Substitutions in an antibody Fv modelled against Sphingomonas acylphosphatase

The target is acylphosphatase from Sphingomonas: MMVRETSGQIMRFVVAIKRGLRGQGVEATRAGQVPGVTLVGDANPDRVIVDATDEAVTELRRRFGAFMHVEPMIGHSTL

The starting Fv, with heavy (HC) and light (LC) chains each numbered sequentially, is: VH: EVQLVESGGGLIQPGGSLRLSCAASGFTFSVFDMSWVRQAPGKGLEWVSVITRDGKTYYADSVKGRFTISRDNSKNTLYLQMSSLRAEDTAVYYCARDLVGGLNYWGQGTMVTVSS VL: DIQMTQSPFTLSASVGDRVTITCRASQSISKELNWYQQKPGKAPKLLIYAANNLQSGVPSRFSGSESGTDFTLTISSLQPEDFATYYCQQGYSYPWTFGQGTKVEIK

In silico complex, binder last:
Amino acid sequence: MMVRETSGQIMRFVVAIKRGLRGQGVEATRAGQVPGVTLVGDANPDRVIVDATDEAVTELRRRFGAFMHVEPMIGHSTL
Amino acid sequence: EVQLVESGGGLIQPGGSLRLSCAASGFTFSVFDMSWVRQAPGKGLEWVSVITRDGKTYYADSVKGRFTISRDNSKNTLYLQMSSLRAEDTAVYYCARDLVGGLNYWGQGTMVTVSS
Amino acid sequence: DIQMTQSPFTLSASVGDRVTITCRASQSISKELNWYQQKPGKAPKLLIYAANNLQSGVPSRFSGSESGTDFTLTISSLQPEDFATYYCQQGYSYPWTFGQGTKVEIK
């Protein structure tokens, strides 16, 4: 039996540059490089909102977790 | 402001050894991967090596076994130890900050000439 | 190793021209393609990362696009300061590899 490999539900997250790394040429908008991560709203270099699946967030944390905090938004879900 | 300054280049005979240094400032050195890239006179760019923030190293096949990349985070300094040098190693050597495969800041380069 | 085949090798153009440079990867590299500009005697400068993202401080006349393994750098209206050599580079897997370069010269 093949396990379905499709992404889970799309959820909304805050992505923020770690406080000690701000202004060092790493912009939060880089989260959009990750397949399955969609930027929502403004282009603040230190903080963005994204819509993403669990798989996309896992990859986002793998690539950028040294530079960024990724936190789910409380009480929000994307349909 | 991010600054990267290479030093240690010069003229060396084939088979010789040379150590390049790259002094970094203006950013938190210890959390970034760092790469060396070289450019032979009149030629294109060739990636040489990377050392990750966690100390893991990777090399281009052309230098593997002859060059050793290292870093000293307490001194904000990247190094390239070159040995068994060949004429084809003649190039300007750049250090660069490596952000997820993109080289977003570069030094001015230091020239290494391997004269046969 | 992933080979990056860049074309053309040399391009003659006039100020105001639309310039297109292409780069083809020998295998899938997702969107992990970067573009650099280099002027004589200077270090390369990152223009575009991850195929189509403009590096901070780079003029909006530069843009990138991709289709499969084919990547394109476009300069919408060439300016005098854009005469330089351009390189693509894949950041998908080690070793990082560059294209051979495209020299953009004044016609």

All structures here are computer models, and every effect on binding is predicted from them rather than measured.

The first variant combines HC Thr28→Leu, Arg97→Lys and Val100→Ala. In the starting design, HC Thr28 rests against target Leu21 and hydrogen-bonds to target Gln24 through both backbone and side chain. HC Arg97 bonds to the backbone of that glutamine, and HC Val100 contacts target Phe64. For this variant, we would expect weaker binding than for the starting design. No reliable pose emerges, so new contacts cannot be assigned. Losing a hydroxyl, a guanidinium group and some hydrophobic bulk could each contribute. The starting sequence remains the working design.

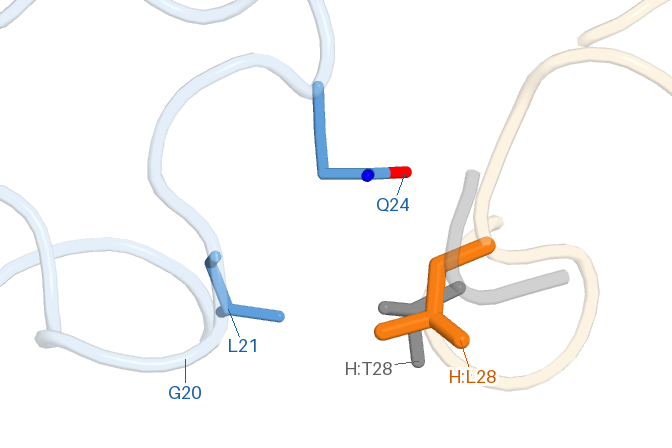
HC Thr28→Leu near target Gly20, Leu21 and Gln24, with the old side chain in gray, the new one in orange and target residues in blue. In every panel, a dashed line is a polar contact in that particular model; a bond that most other predictions lack is treated as absent in the text.

The next variant carries HC Phe27→Trp, HC Gly102→Asp and LC Trp96→Tyr. HC Phe27 only grazes target Gln24, and the other two residues have no stable contact. This variant is predicted to bind more tightly than the working design. HC Asp102, in CDR-H3, forms a salt bridge with target Arg30, while HC Trp27 still grazes Gln24 and LC Tyr96 makes no lasting contact. The charge pair is the likeliest source of the gain, although this variant does not isolate it. All three substitutions are carried forward.

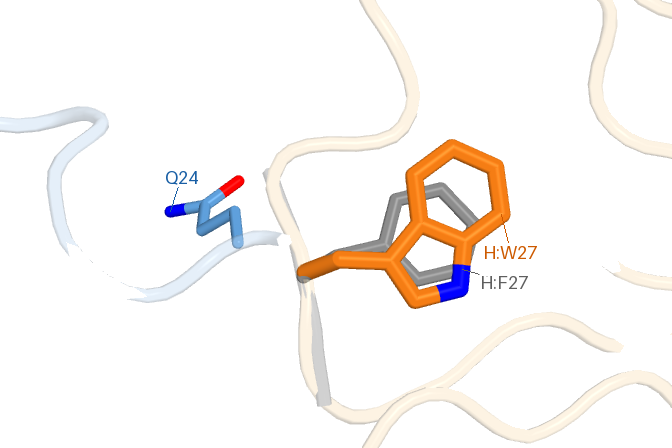
HC Phe27→Trp beside target Gln24.

The binder is then altered by HC Arg53→Met and LC Tyr49→Glu. HC Arg53, in CDR-H2, lies against target Ala66, and the framework residue LC Tyr49 against target Arg30 and Gln33. The predicted grip is thereby greatly loosened, and the complex cannot be modelled with confidence. A glutamate might seem a natural partner for Arg30, but it probably cannot replace the broad face of a ring. The methionine may share the blame, and neither substitution is kept.

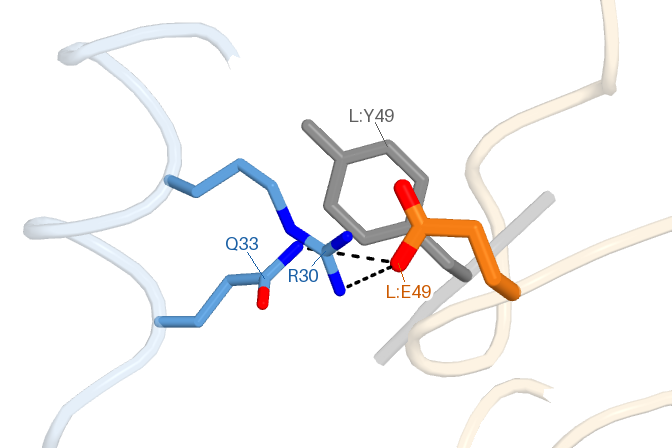
LC Tyr49→Glu with target Arg30 and Gln33.

Another variant pairs HC Val100→Ile with LC Tyr49→Arg. In the working design, HC Val100 sits against target Arg63 and Phe64, and LC Tyr49 against target Arg30 and Gln33. Assessed against the target, the pair gives a large loss in predicted affinity, with no dependable pose. The ring is again removed, and the arginine would bring positive charge close to Arg30. The extra carbon of isoleucine cannot be judged separately. The working design is unchanged.

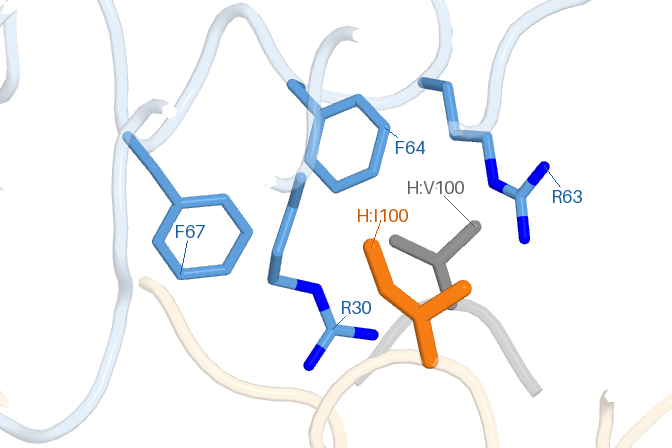
HC Val100→Ile among target Arg30, Arg63, Phe64 and Phe67.

HC Gly101→Lys replaces a CDR-H3 residue that has no regular contact with the target. Here we would expect stronger binding than for the working design. The lysine makes no steady contact either, but HC Trp27 now settles against target Gln24, LC Gln55 hydrogen-bonds to target Arg30, and LC Ser56 to target Glu27. The effect appears indirect, perhaps because replacing a flexible glycine restrains the loop and adjusts how the Fv sits. The lysine is retained.

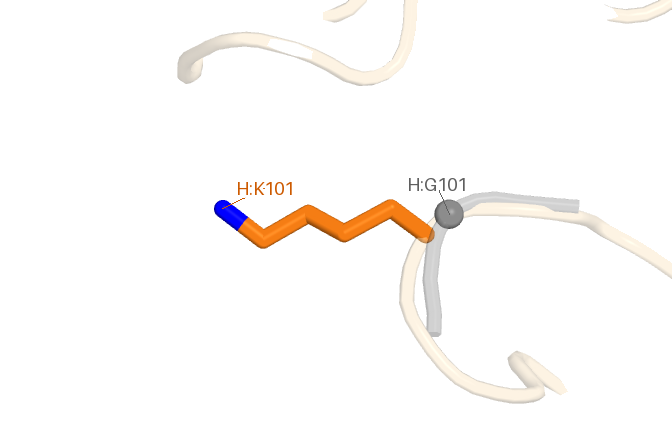
HC Gly101→Lys, with no target residue near enough to be drawn.

LC Tyr49→Leu and Asn53→Gln are introduced together. The tyrosine covers target Arg30 and Gln33, whereas the CDR-L2 asparagine only brushes Gln33. This variant is expected to bind far less tightly than the working design. LC Leu49 reaches the same two residues and LC Gln53 skims target Thr29, Arg30 and Gln33, but the bond from LC Gln55 to Arg30 disappears. Hydrophobic contact alone seems insufficient, possibly because leucine cannot offer arginine the cation–π interaction of a ring. The glutamine may also contribute, and both are discarded.

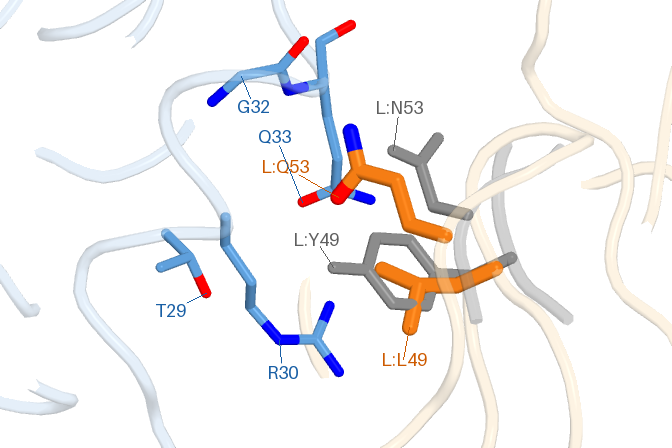
LC Tyr49→Leu and Asn53→Gln facing target Thr29, Arg30, Gly32 and Gln33.

CDR-H1 is next altered by HC Trp27→Phe, a reversion, and HC Thr28→Ile. Both outgoing residues engage target Gln24, and the threonine also touches target Leu21. The modelled hold on the target is thereby loosened. HC Phe27 makes only glancing contact. HC Ile28 lies against Gln24 and keeps the backbone hydrogen bond, but loses the side-chain bond and the Leu21 contact. The bonds from LC Gln55 and Ser56 also vanish. The smaller ring, the missing hydroxyl or both could be responsible, and the working design stands.

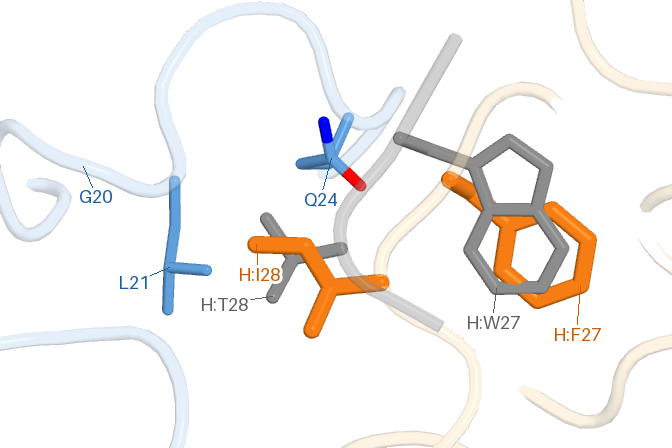
HC Trp27→Phe and Thr28→Ile near target Gly20, Leu21 and Gln24.

A further variant combines HC Phe32→Arg, Arg97→Asp and Tyr105→Leu. These residues respectively contact target Val26 and Phe67, bond to the backbone of target Gln24, and lightly touch target Gln24 and Gly25. The computed result is a loss in affinity. HC Arg32 takes over the bond to the Gln24 backbone and still meets Phe67, but not Val26, while HC Asp97 and Leu105 make no stable contact. New contacts from HC Val2, HC Asn104 and LC Asn53 do not compensate. Placing a charge on a hydrophobic patch plausibly accounts for part of the loss. The variant is set aside.

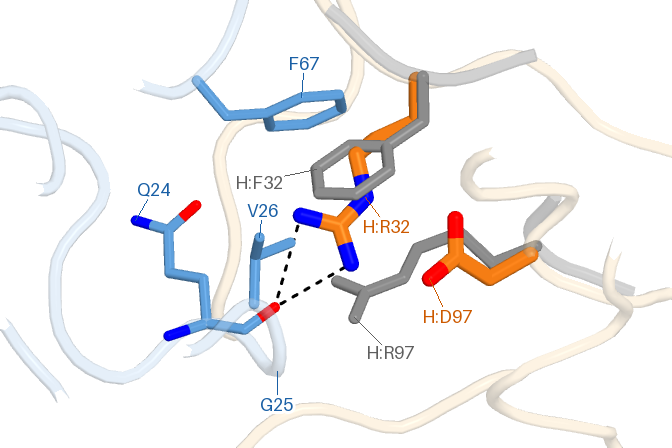
HC Phe32→Arg and Arg97→Asp with target Gln24, Gly25, Val26 and Phe67.

HC Arg53→Leu and Asp102→Ser replace, respectively, a residue resting on target Ala66 and the salt-bridge partner of target Arg30. For this variant, predicted binding is weaker than for the working design. HC Leu53 scarcely reaches Ala66, HC Ser102 offers Arg30 only a hydrogen bond, and LC Gln55 releases that arginine. Loss of the charge pair is a likely cause, though the leucine confounds the comparison. Neither is adopted.

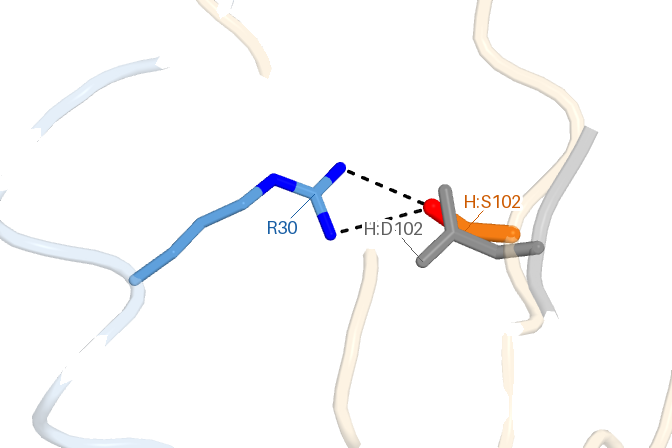
HC Asp102→Ser beside target Arg30.

The following variant carries HC Val100→Leu, LC Ala50→Asn and LC Asn53→His. The valine contacts target Arg63 and Phe64, the alanine sits against target Gln33, and the asparagine is at the edge of that glutamine. The combination is predicted to bind less tightly than the working design. HC Leu100 and LC Asn50 keep their predecessors' partners, and LC His53 brushes target Gly32 instead. These small differences do not explain the result, and the variant is dropped.

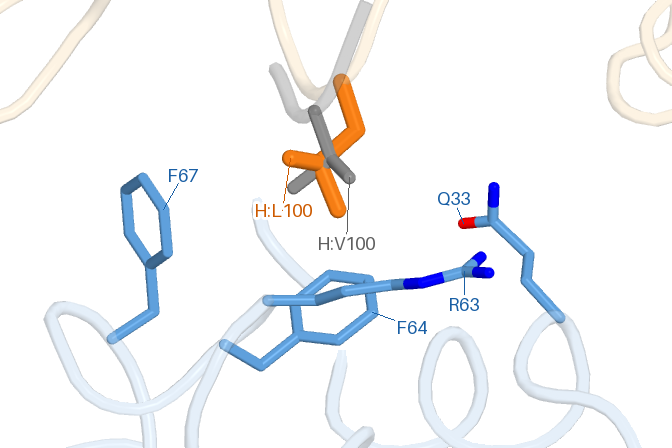
HC Val100→Leu among target Gln33, Arg63, Phe64 and Phe67.

The binder is next modified by HC Asn104→Tyr and LC Gln55→Tyr. The asparagine marginally touches target Gly25 and Arg30, and the glutamine hydrogen-bonds to Arg30. The predicted grip becomes much looser. HC Tyr104 leans on Gly25, but LC Tyr55 hardly touches Arg30, and the hydrogen bond is gone. Two added rings may crowd a region better served by compact polar groups. Neither enters the working design.

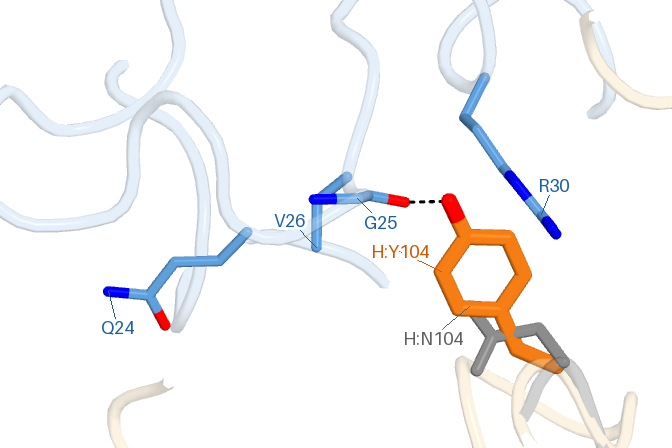
HC Asn104→Tyr near target Gln24, Gly25, Val26 and Arg30.

HC Met34→Ile is combined with LC Glu32→Tyr. The methionine has no persistent target contact, while the CDR-L1 glutamate forms a salt bridge with target Arg63. Evaluated against the target, this variant shows a gain in predicted affinity. HC Ile34 stays out of contact and LC Tyr32 only skims target Arg62 and Arg63, but HC Val2 now lies against target Gln24 and HC Tyr105 against target Gly25. The salt bridge is apparently dispensable in this setting, and the gain may reflect a slight reseating of the heavy chain. Both substitutions are carried forward, with neither credited individually.

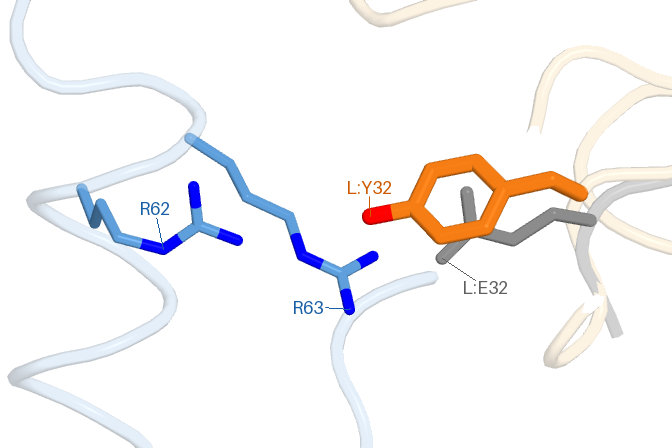
LC Glu32→Tyr beside target Arg62 and Arg63.

HC Asp102→Ser is now made by itself, replacing the residue paired with target Arg30. For this variant, we would expect weaker binding than for the working design. The serine hydrogen-bonds to Arg30, and new backbone bonds link HC Leu99 to Arg30 and HC Asn104 to target Gly25, but LC Gln55 again loses its bond. Because the substitution is isolated, it suggests that a neutral hydrogen bond cannot match the salt bridge. The aspartate stays.

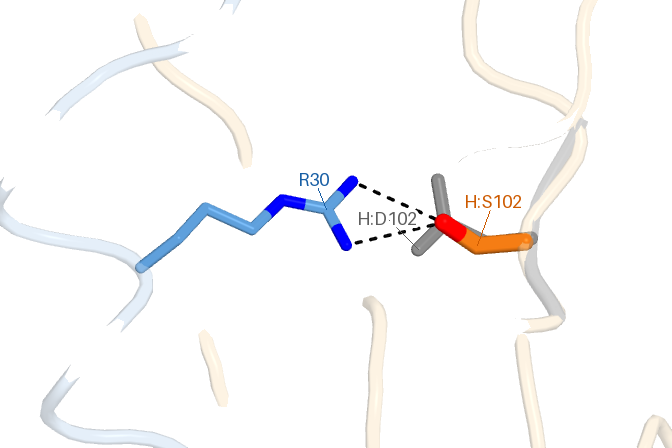
HC Asp102→Ser facing target Arg30.

HC Leu99→Ala is paired with LC Ser56→Ala. The leucine nestles among target Val26, Arg30 and Phe67, and the serine hydrogen-bonds to target Glu27. This variant is predicted to bind much less tightly than the working design. HC Ala99 has only a backbone bond to Arg30, and LC Ala56 is left grazing Glu27. HC Val100 shifts from target Arg63 toward Phe67, and although HC Arg53 and Asn104 gain contacts, HC Val2 and Tyr105 lose theirs. The space vacated by leucine is probably costly, but the lost serine bond may also matter. Both are rejected.

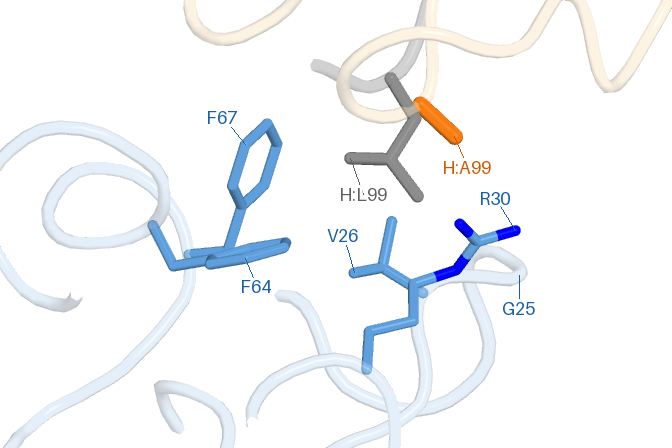
HC Leu99→Ala among target Gly25, Val26, Arg30, Phe64 and Phe67.

The binder is altered by LC Tyr49→Lys alone, exchanging the ring that lies on target Arg30 and Gln33. Its modelled grip is thereby sharply loosened. The lysine touches Arg30, bringing like charges together, while the Gln33 contact and the bond from LC Gln55 are lost. Repulsion probably contributes, but variants bearing acidic or neutral residues here fare very poorly too, which points to the missing ring as the common cause. The tyrosine is kept.

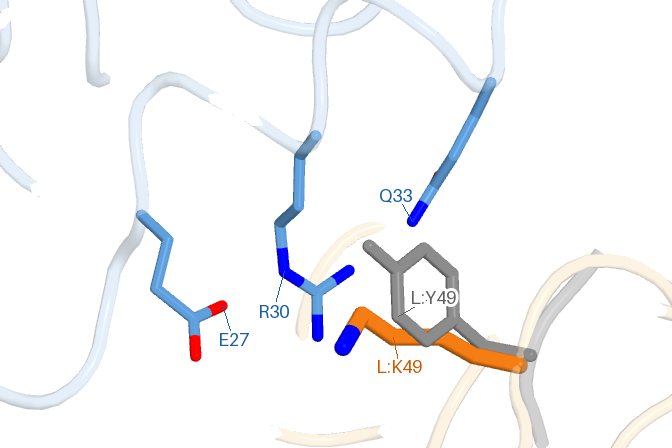
LC Tyr49→Lys near target Glu27, Arg30 and Gln33.

The best design overall carries HC Phe27→Trp, Met34→Ile, Gly101→Lys and Gly102→Asp, together with LC Glu32→Tyr and Trp96→Tyr. Its interface is modelled with confidence, and it is predicted to bind far more strongly than the starting design.

Its sequence is: VH: EVQLVESGGGLIQPGGSLRLSCAASGWTFSVFDISWVRQAPGKGLEWVSVITRDGKTYYADSVKGRFTISRDNSKNTLYLQMSSLRAEDTAVYYCARDLVKDLNYWGQGTMVTVSS VL: DIQMTQSPFTLSASVGDRVTITCRASQSISKYLNWYQQKPGKAPKLLIYAANNLQSGVPSRFSGSESGTDFTLTISSLQPEDFATYYCQQGYSYPYTFGQGTKVEIK

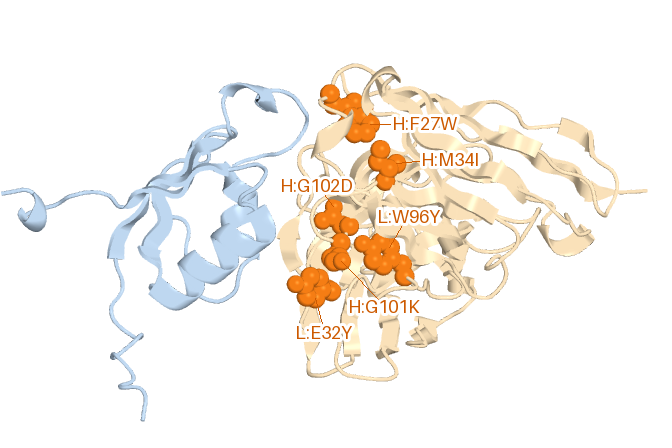
The final complex, with the target in pale blue, the binder in pale orange and side chains that differ from the start as orange spheres.

The predictions favor a binder that surrounds target Arg30 with an aromatic ring at LC 49, a carboxylate at HC 102 and a hydrogen-bonding amide at LC 55. They also favor hydrophobic cover of target Val26, Phe64 and Phe67 by HC Phe32, Leu99 and Val100. Target Gln24 appears to suit hydrogen bonds from HC Thr28 and Arg97, with HC Trp27 alongside, and target Glu27 a hydroxyl at LC 56. Lysine is favored over glycine at HC 101 despite making no steady contact, whereas a salt bridge to target Arg63 seems optional.

The models argue most clearly against replacing LC Tyr49, including with a positive charge, and against exchanging HC Asp102 for serine. On evidence from combined substitutions only, they also disfavor shrinking HC Leu99, resizing HC Val100, removing the hydroxyl of HC Thr28, placing a charge at HC 32, and adding rings at HC 104 and LC 55.